A nanobody against an HTH arsR-type domain-containing protein from Verrucomicrobiota

Target sequence: MPKIDCLPAMKALAEENRLRLMRLLLSGERSVNDLADATGMSQYNVSKHLRVLREAGLLTQEKQGQQRLYAIAPALAEHLADNASVLDLGCCQFDFKKLVS

Starting nanobody, numbered sequentially along the chain: EVQLVESGGGLVQPGGSLRLSCVGSGRISFRLGAGWYRQAPGQEPEFLARIFFTDTTTYADSVKGRFTISRDLAKSTVYLQMDYLKPEDTAVYYCNAPISGTNEYAWGQGTQVTVSS

Structure prediction before any mutation:
């Protein structure tokens, strides 16, 4: 079974803007500024969504000077790498490969 | 239980090349990604390159076109190919990588690179 708790992950992923952010982060780490530019969201809204995703265990952050870089959490990356980019929550499956296509 | 060991540093003339290696053991998982950093005396650590679990790579502007990150999962090794070296590249070089089963990263102890005539 995945190490990511089903309900928190489902709640975090059940929002269109957070899915857009996840799609971008599957290809590499991004700053809040990069994500805001790519999505058209305000930096405040991006930061708020990123916090929800990080608290659900889906993202990590690393401080780099004045910026925070966000990336797919190692635990999620390990699961996606082991399962052809599919996260099986038991009750449903997320195919992260389709999020980037 | 987890270890990262950098090697391949040394003294090289300006314009020269070096290839750094980072060997992981224990619960190091280079399939999840890896990064290279450097720190010169009296300066803050500087990010150089990262390879993501999808094989996407990113580079700091200061090294784009000169440095290349790669990995060999069968050898549990990550490389940093450094070309067209300049005196400004003189620093201790570190690798990091995720620790499998956690959200933490391990760091190596570093290898010295000196670019000088």
């Amino acid at each position: 079974m995945p190490k990511i708790d089903c309900l928190p992950a489902m709640k975090a992923l059940a929002e269109e803007n957070r899915l857009r952010l996840m799609r971008l982060l599957l290809s590499g780490e991004r700053s809040v500024n990069d994500l805001a530019d790519a999505t058209g969201m305000s930096q405040y809204n991006v930061s708020k969504h990123l916090r929800v995703l990080r608290e659900a265990g889906l993202l990590t952050q690393e401080k780099q000077g004045q910026q925070r870089l966000y990336a797919i959490a190692p635990a999620l990356a390990e699961h996606l790498a082991d399962n052809a980019s599919v996260l099986d929550l038991g009750c449903c499956q997320f195919d992260f490969k389709k999020l980037v296509s | 239980e987890v270890q990262l060991v950098e090697s391949g540093g040394g003294l090289v003339q300006p314009g020269g090349s070096l290839r750094l290696s980072c060997v992981g053991s224990g619960r190091i998982s280079f399939r999840l990604g890896a990064g290279w950093y450097r720190q010169a005396p009296g300066q803050e650590p500087e990010f150089l390159a990262r390879i993501f679990f999808t094989d996407t790579t990113t580079y700091a502007d200061s090294v784009k076109g000169r440095f290349t990150i790669s990995r060999d999962l069968a050898k549990s090794t990550v490389y940093l190919q450094m070309d067209y070296l300049k005196p400004e590249d003189t620093a201790v070089y570190y690798c990091n990588a995720p620790i499998s089963g956690t959200n933490e990263y391990a760091w190596g102890q570093g290898t010295q690179v000196t670019v000088s005539s």

All structures and outcomes here were computed, and none was confirmed by experiment.

The first mutant, L32S in the nanobody's CDR1, was predicted to be helpful and became the running best. Serine lay against the target's helical A77 and E78, as leucine had. In CDR2, F53 gained contact with target A81, and F52 exchanged target I72 for E29. The smaller side chain may have let the neighboring loop settle differently.

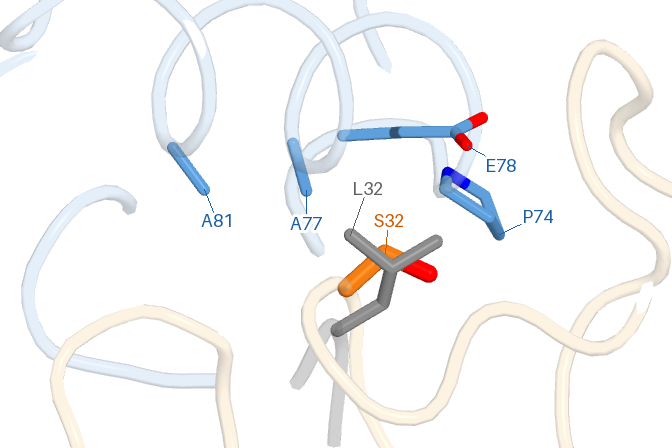
L32S beside target P74, A77, E78 and A81, with the old side chain gray, the new one orange and target residues blue. Dashes in these pictures mark polar contacts in a single prediction; some don't hold up in repeat predictions, and the text doesn't count them.

S32V/G101V was predicted to be harmful and was set aside. V32 touched target P74 and E78 but no longer A77, and the binder's F53 lost target I72. In CDR3, V101 kept the backbone hydrogen bond to target E78 and added contact with M1. Either valine could have been responsible.

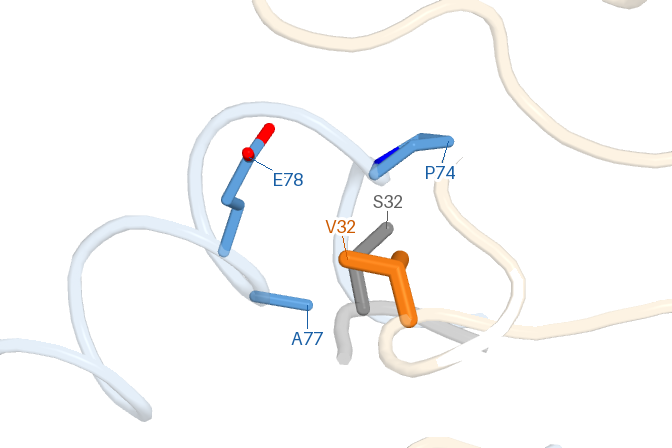
S32V with target P74, A77 and E78.

P98R, in CDR3, was predicted to be very harmful. The proline had rested against target P74, and without it no reliable binding arrangement emerged. A compact nonpolar ring probably suited that contact better than a long, charged side chain, and it may also have held the loop in shape.

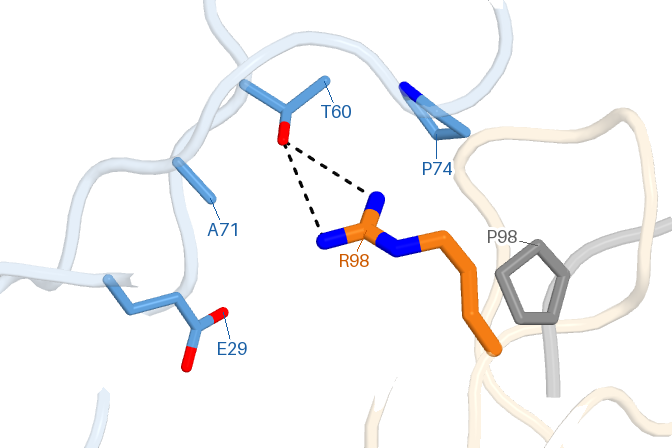
P98R with target E29, T60, A71 and P74.

For F53V/S100I, the predicted effect was harmful. Valine retained the phenylalanine's contacts with target A77, L80 and A81 but did not reach I72. Isoleucine could not reproduce the serine's hydrogen bond to target E78, and the bond from the binder's G101 backbone to that glutamate disappeared too. Nonpolar and polar contacts were thus lost together.

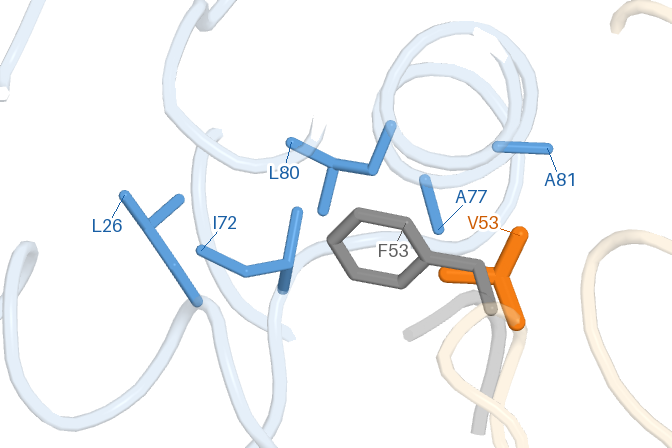
F53V with target I72, A77, L80 and A81.

The CDR2 pair R50P/F53S was predicted to be very harmful, leaving the nanobody's placement uncertain. R50 had formed salt bridges with target E29 and E62, while F53 had covered the nonpolar patch around target I72 and L80. The mutant gave up both the charge and the ring, and proline may also have strained the backbone.

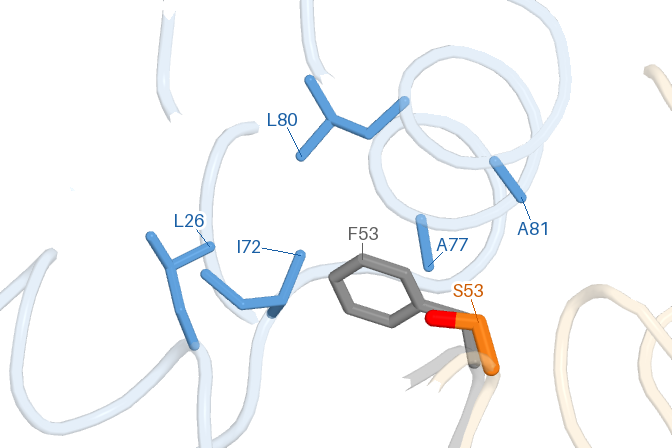
F53S, laid onto the earlier design's pose, with target I72, A77, L80 and A81.

R31F, in CDR1, was harmful in the prediction. Phenylalanine still leaned on target A81 but could not replace the arginine's salt bridge with target D82, and the binder's S32 came away from target A77 and E78. This acidic stretch of helix appeared to favor a positive partner.

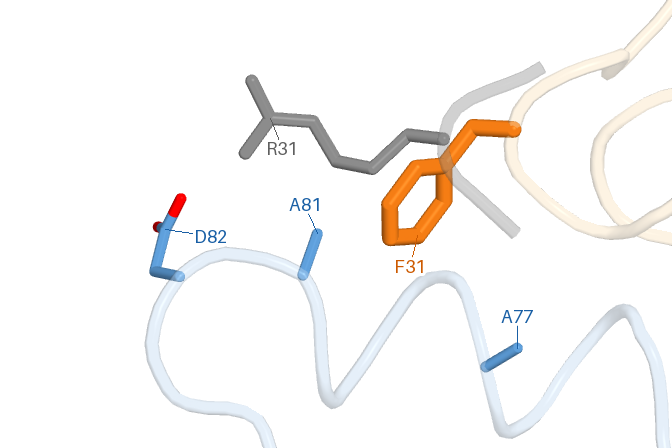
R31F with target A77, A81 and D82.

S29A/S32F/F52H/P98G was predicted to be strongly harmful and gave no dependable model of the complex. S29 had only grazed target E78, but S32 had sat against the target helix, F52 against target G28 and E29, and P98 against target P74. Crowding at position 32 and a looser CDR3 were plausible causes that could not be separated.

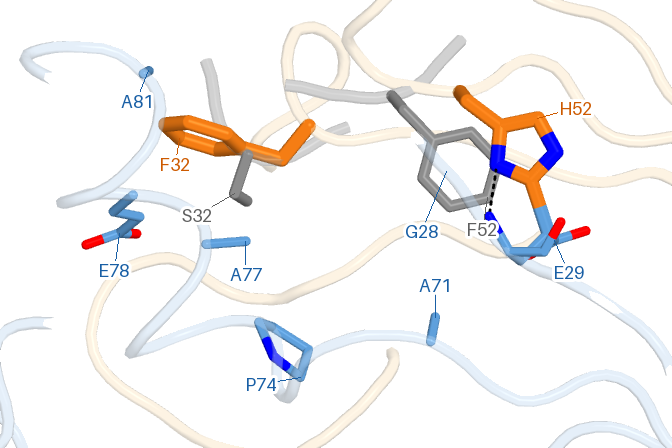
S32F and F52H with target G28, E29, A77 and E78.

T102M/N103Q, in CDR3, was predicted to be very harmful, and the mutant could not be placed with confidence. T102 had made little contact, whereas N103 had touched target P74 and hydrogen-bonded to the backbone of A75. Glutamine carries the same amide one carbon farther out, which may have spoiled that bond, although the methionine could also have contributed.

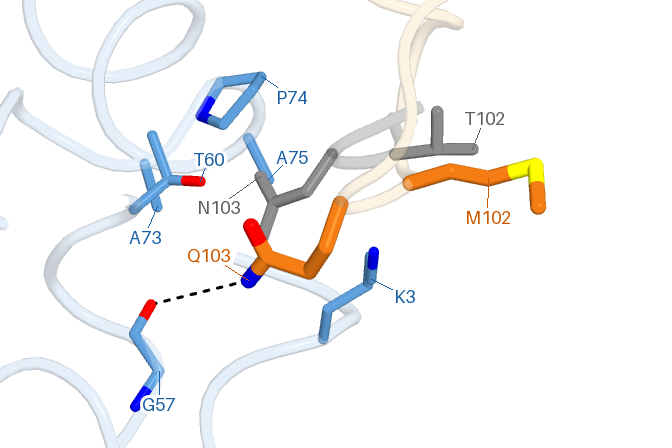
T102M and N103Q with target T60, P74 and A75.

The prediction for S29G/F52H/T102P/N103Y was a very harmful effect, with no settled orientation on the target. The mutant removed the N103 amide that had bonded to target A75 and put a smaller, more polar ring at position 52. The new glycine and proline could also have reshaped their loops.

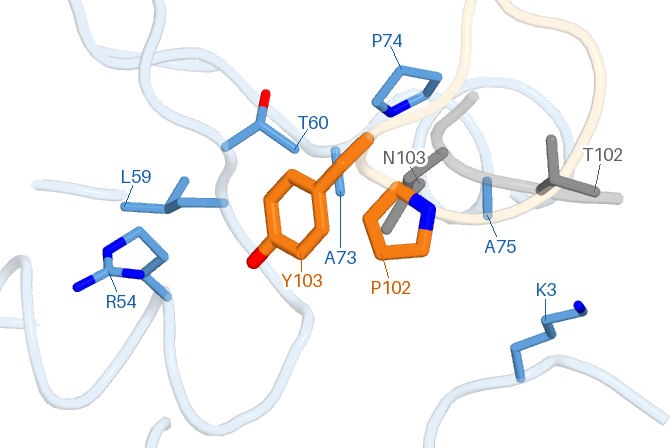
T102P and N103Y, laid onto the earlier design's pose, with target T60, A73, P74 and A75.

R31K/R50K was predicted to be helpful, and both lysines joined S32 in the running best. K31 preserved the salt bridge to target D82 and lay along E78 and D82 as well as A81. K50 preserved the bridges to target E29 and E62, while the binder's F53 lost target A81. Both charges had survived, and the broader contact of K31 offered a possible explanation, though neither lysine was tested alone.

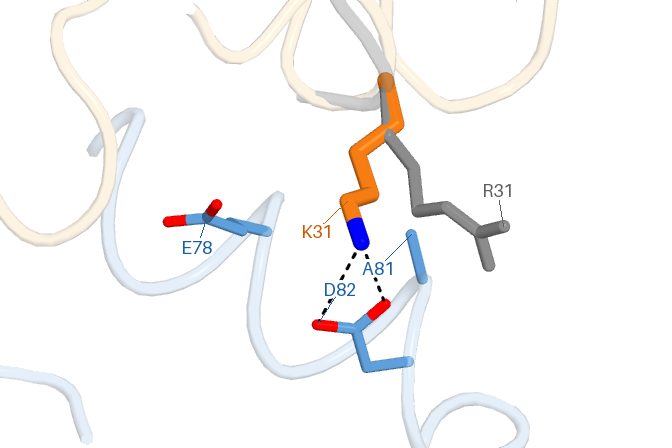
R31K with target E78, A81 and D82.

S32W was predicted to be very harmful. In the running best, serine now hydrogen-bonded to the backbone of target P74, whereas tryptophan yielded no trustworthy complex. Together with the leucine, valine and phenylalanine variants, this suggested a tight space suited to a small polar residue.

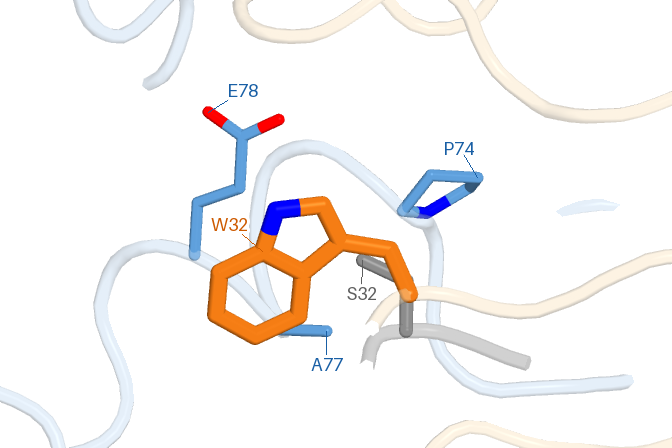
S32W with target P74, A77 and E78.

T54V/S100K/T102L/N103G came out as very harmful in the prediction, its binding geometry unresolved. T54 and T102 had been marginal contacts, but S100 had hydrogen-bonded to target E78 and N103 to the backbone of target A75. Losing these polar side chains probably mattered, and offering a lysine to the glutamate did not rescue the combination.

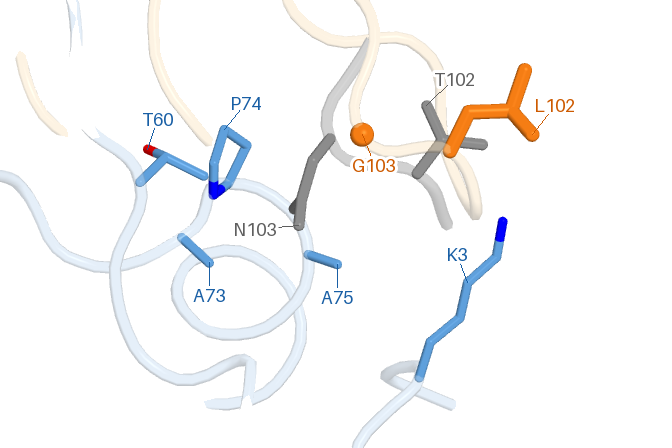
T102L and N103G, laid onto the earlier design's pose, with target T60, P74 and A75.

F53Y was predicted to be harmful. Tyrosine hydrogen-bonded to the backbone of target L26 and touched A81, but lost I72. The binder's S32 and T102 gained hydrogen bonds, while its F52, T56 and N103 lost contacts with target G28, S27 and T60, respectively. In these surroundings, accommodating the hydroxyl seemed to cost more than the new bonds returned.

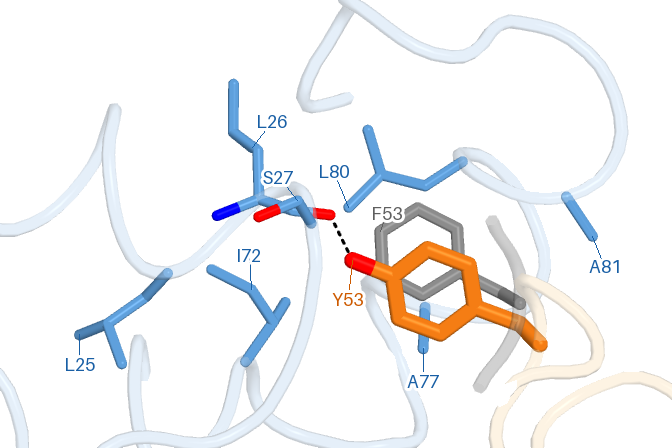
F53Y with target L26, I72, A77, L80 and A81.

F52N/T58V/S100Q/G101L was predicted to be highly harmful, and no clear mode of binding remained. It removed the ring lying on target G28 and E29, altered a slight contact with E29, and enlarged both CDR3 residues that had bonded to target E78. The damage could have arisen in either loop.

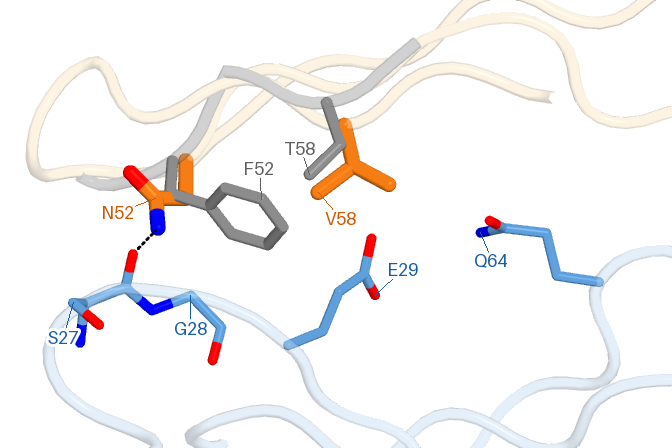
F52N and T58V with target S27, G28, E29 and Q64.

With F52M/F53Q/T56P/T102L, the predicted effect was very harmful and the new contacts could not be read reliably. Both CDR2 rings were gone, as was the threonine that had hydrogen-bonded to the backbone of target S27. Polar glutamine was probably a poor match for target I72, A77 and L80, though its share of the loss was unknown.

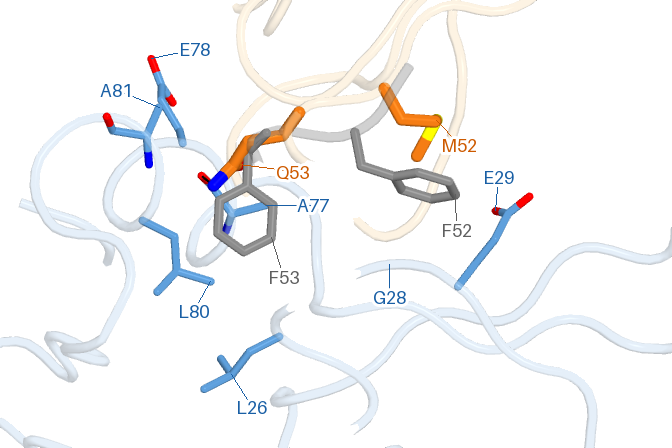
F52M and F53Q with target G28, E29, A77 and L80.

K31F/G101N was predicted to be very harmful. F31 merely brushed target A77, giving up the lysine's salt bridge to D82 and its contacts along the helix. N101 kept the backbone bond to target E78 and reached K3. Elsewhere the binder's T58 gained a hydrogen bond, while S29 and T56 lost theirs. As with R31F, the missing positive charge was a likely cause.

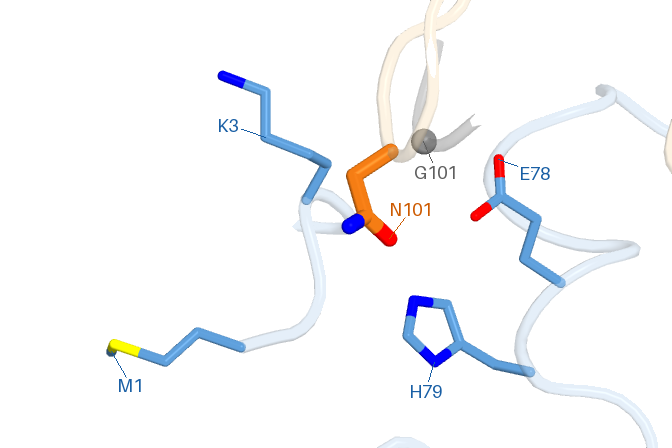
G101N with target M1, K3, E78 and H79.

S100D/G101F was very harmful by prediction and produced no convincing complex. Both original residues had hydrogen-bonded to target E78. Aspartate may have repelled that glutamate, and phenylalanine may have crowded a turn where glycine had fitted easily.

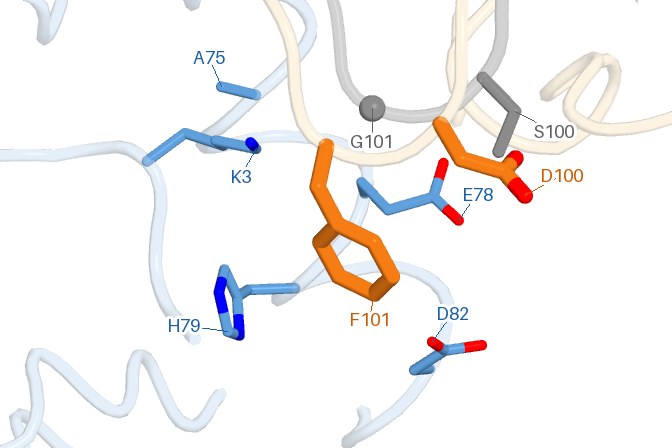
S100D and G101F with target K3, A75, E78 and H79.

K50R/F52Y/F53Y/T56S, all in CDR2, was predicted to be very helpful and became the running best. Y53 hydrogen-bonded to the backbones of target L25 and I72, kept the nonpolar contacts with I72, A77 and L80, and added A71. Y52 lay against target E29 and A71 and bonded to Q64. R50 bridged only to target E62, while S56 supplied a hydrogen bond to target E29. The binder's G101 lost its bond to target E78, and S32 gained one to that residue's backbone. Because F53Y alone had been harmful in the prediction, its fit here probably depended on its new neighbors, and no single replacement could be credited.

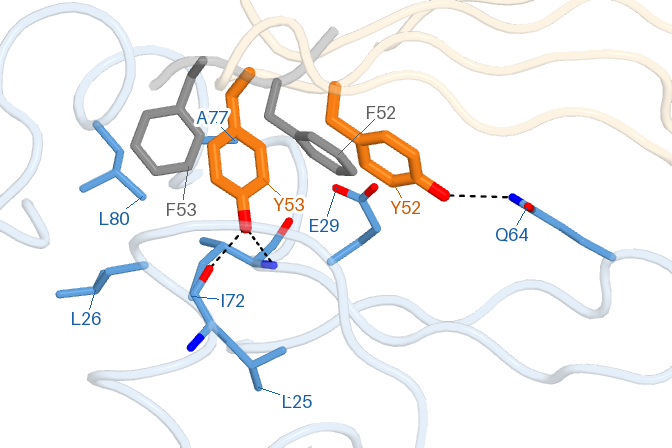
F52Y and F53Y with target L25, E29, Q64, I72, A77 and L80.

This mutant was the best design overall, with a confidently modelled interface predicted to be far better than the starting one. It carried R31K/L32S/F52Y/F53Y/T56S, position 50 having returned to arginine.

Final sequence: EVQLVESGGGLVQPGGSLRLSCVGSGRISFKSGAGWYRQAPGQEPEFLARIYYTDSTTYADSVKGRFTISRDLAKSTVYLQMDYLKPEDTAVYYCNAPISGTNEYAWGQGTQVTVSS

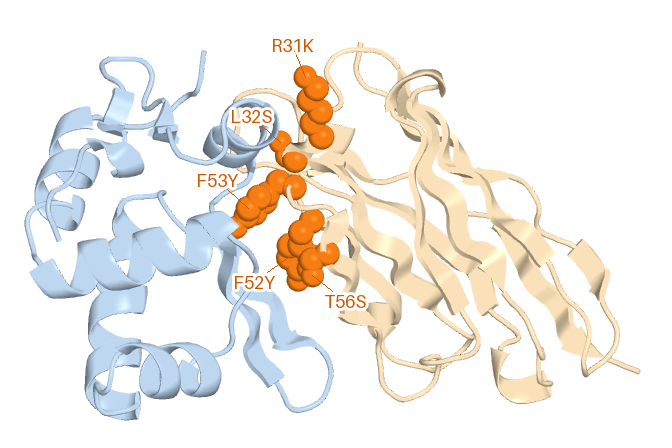
The final complex, with the target pale blue, the binder pale orange and side chains that differ from the start as orange spheres.

Against this target, the predictions favored positive charges at binder positions 31 and 50, facing target D82 and E62, and a small polar residue at 32, close against the target helix. They favored aromatic rings at 52 and 53, the latter covering target I72, A77 and L80. Tyrosines did best there when introduced together with R50 and S56, adding hydrogen bonds while keeping that patch covered. In CDR3 they favored retaining P98 against target P74, S100 and G101 near target E78, and N103 at the backbone of target A75, although only P98 was replaced alone. The binder's Y37, F47 and Y105 also contacted the target but were never varied. The changes to avoid, by these predictions, were bulk at 32, phenylalanine in place of the charge at 31, arginine at 98, and combinations that stripped CDR2 of its rings or CDR3 of its short hydrogen-bonding side chains.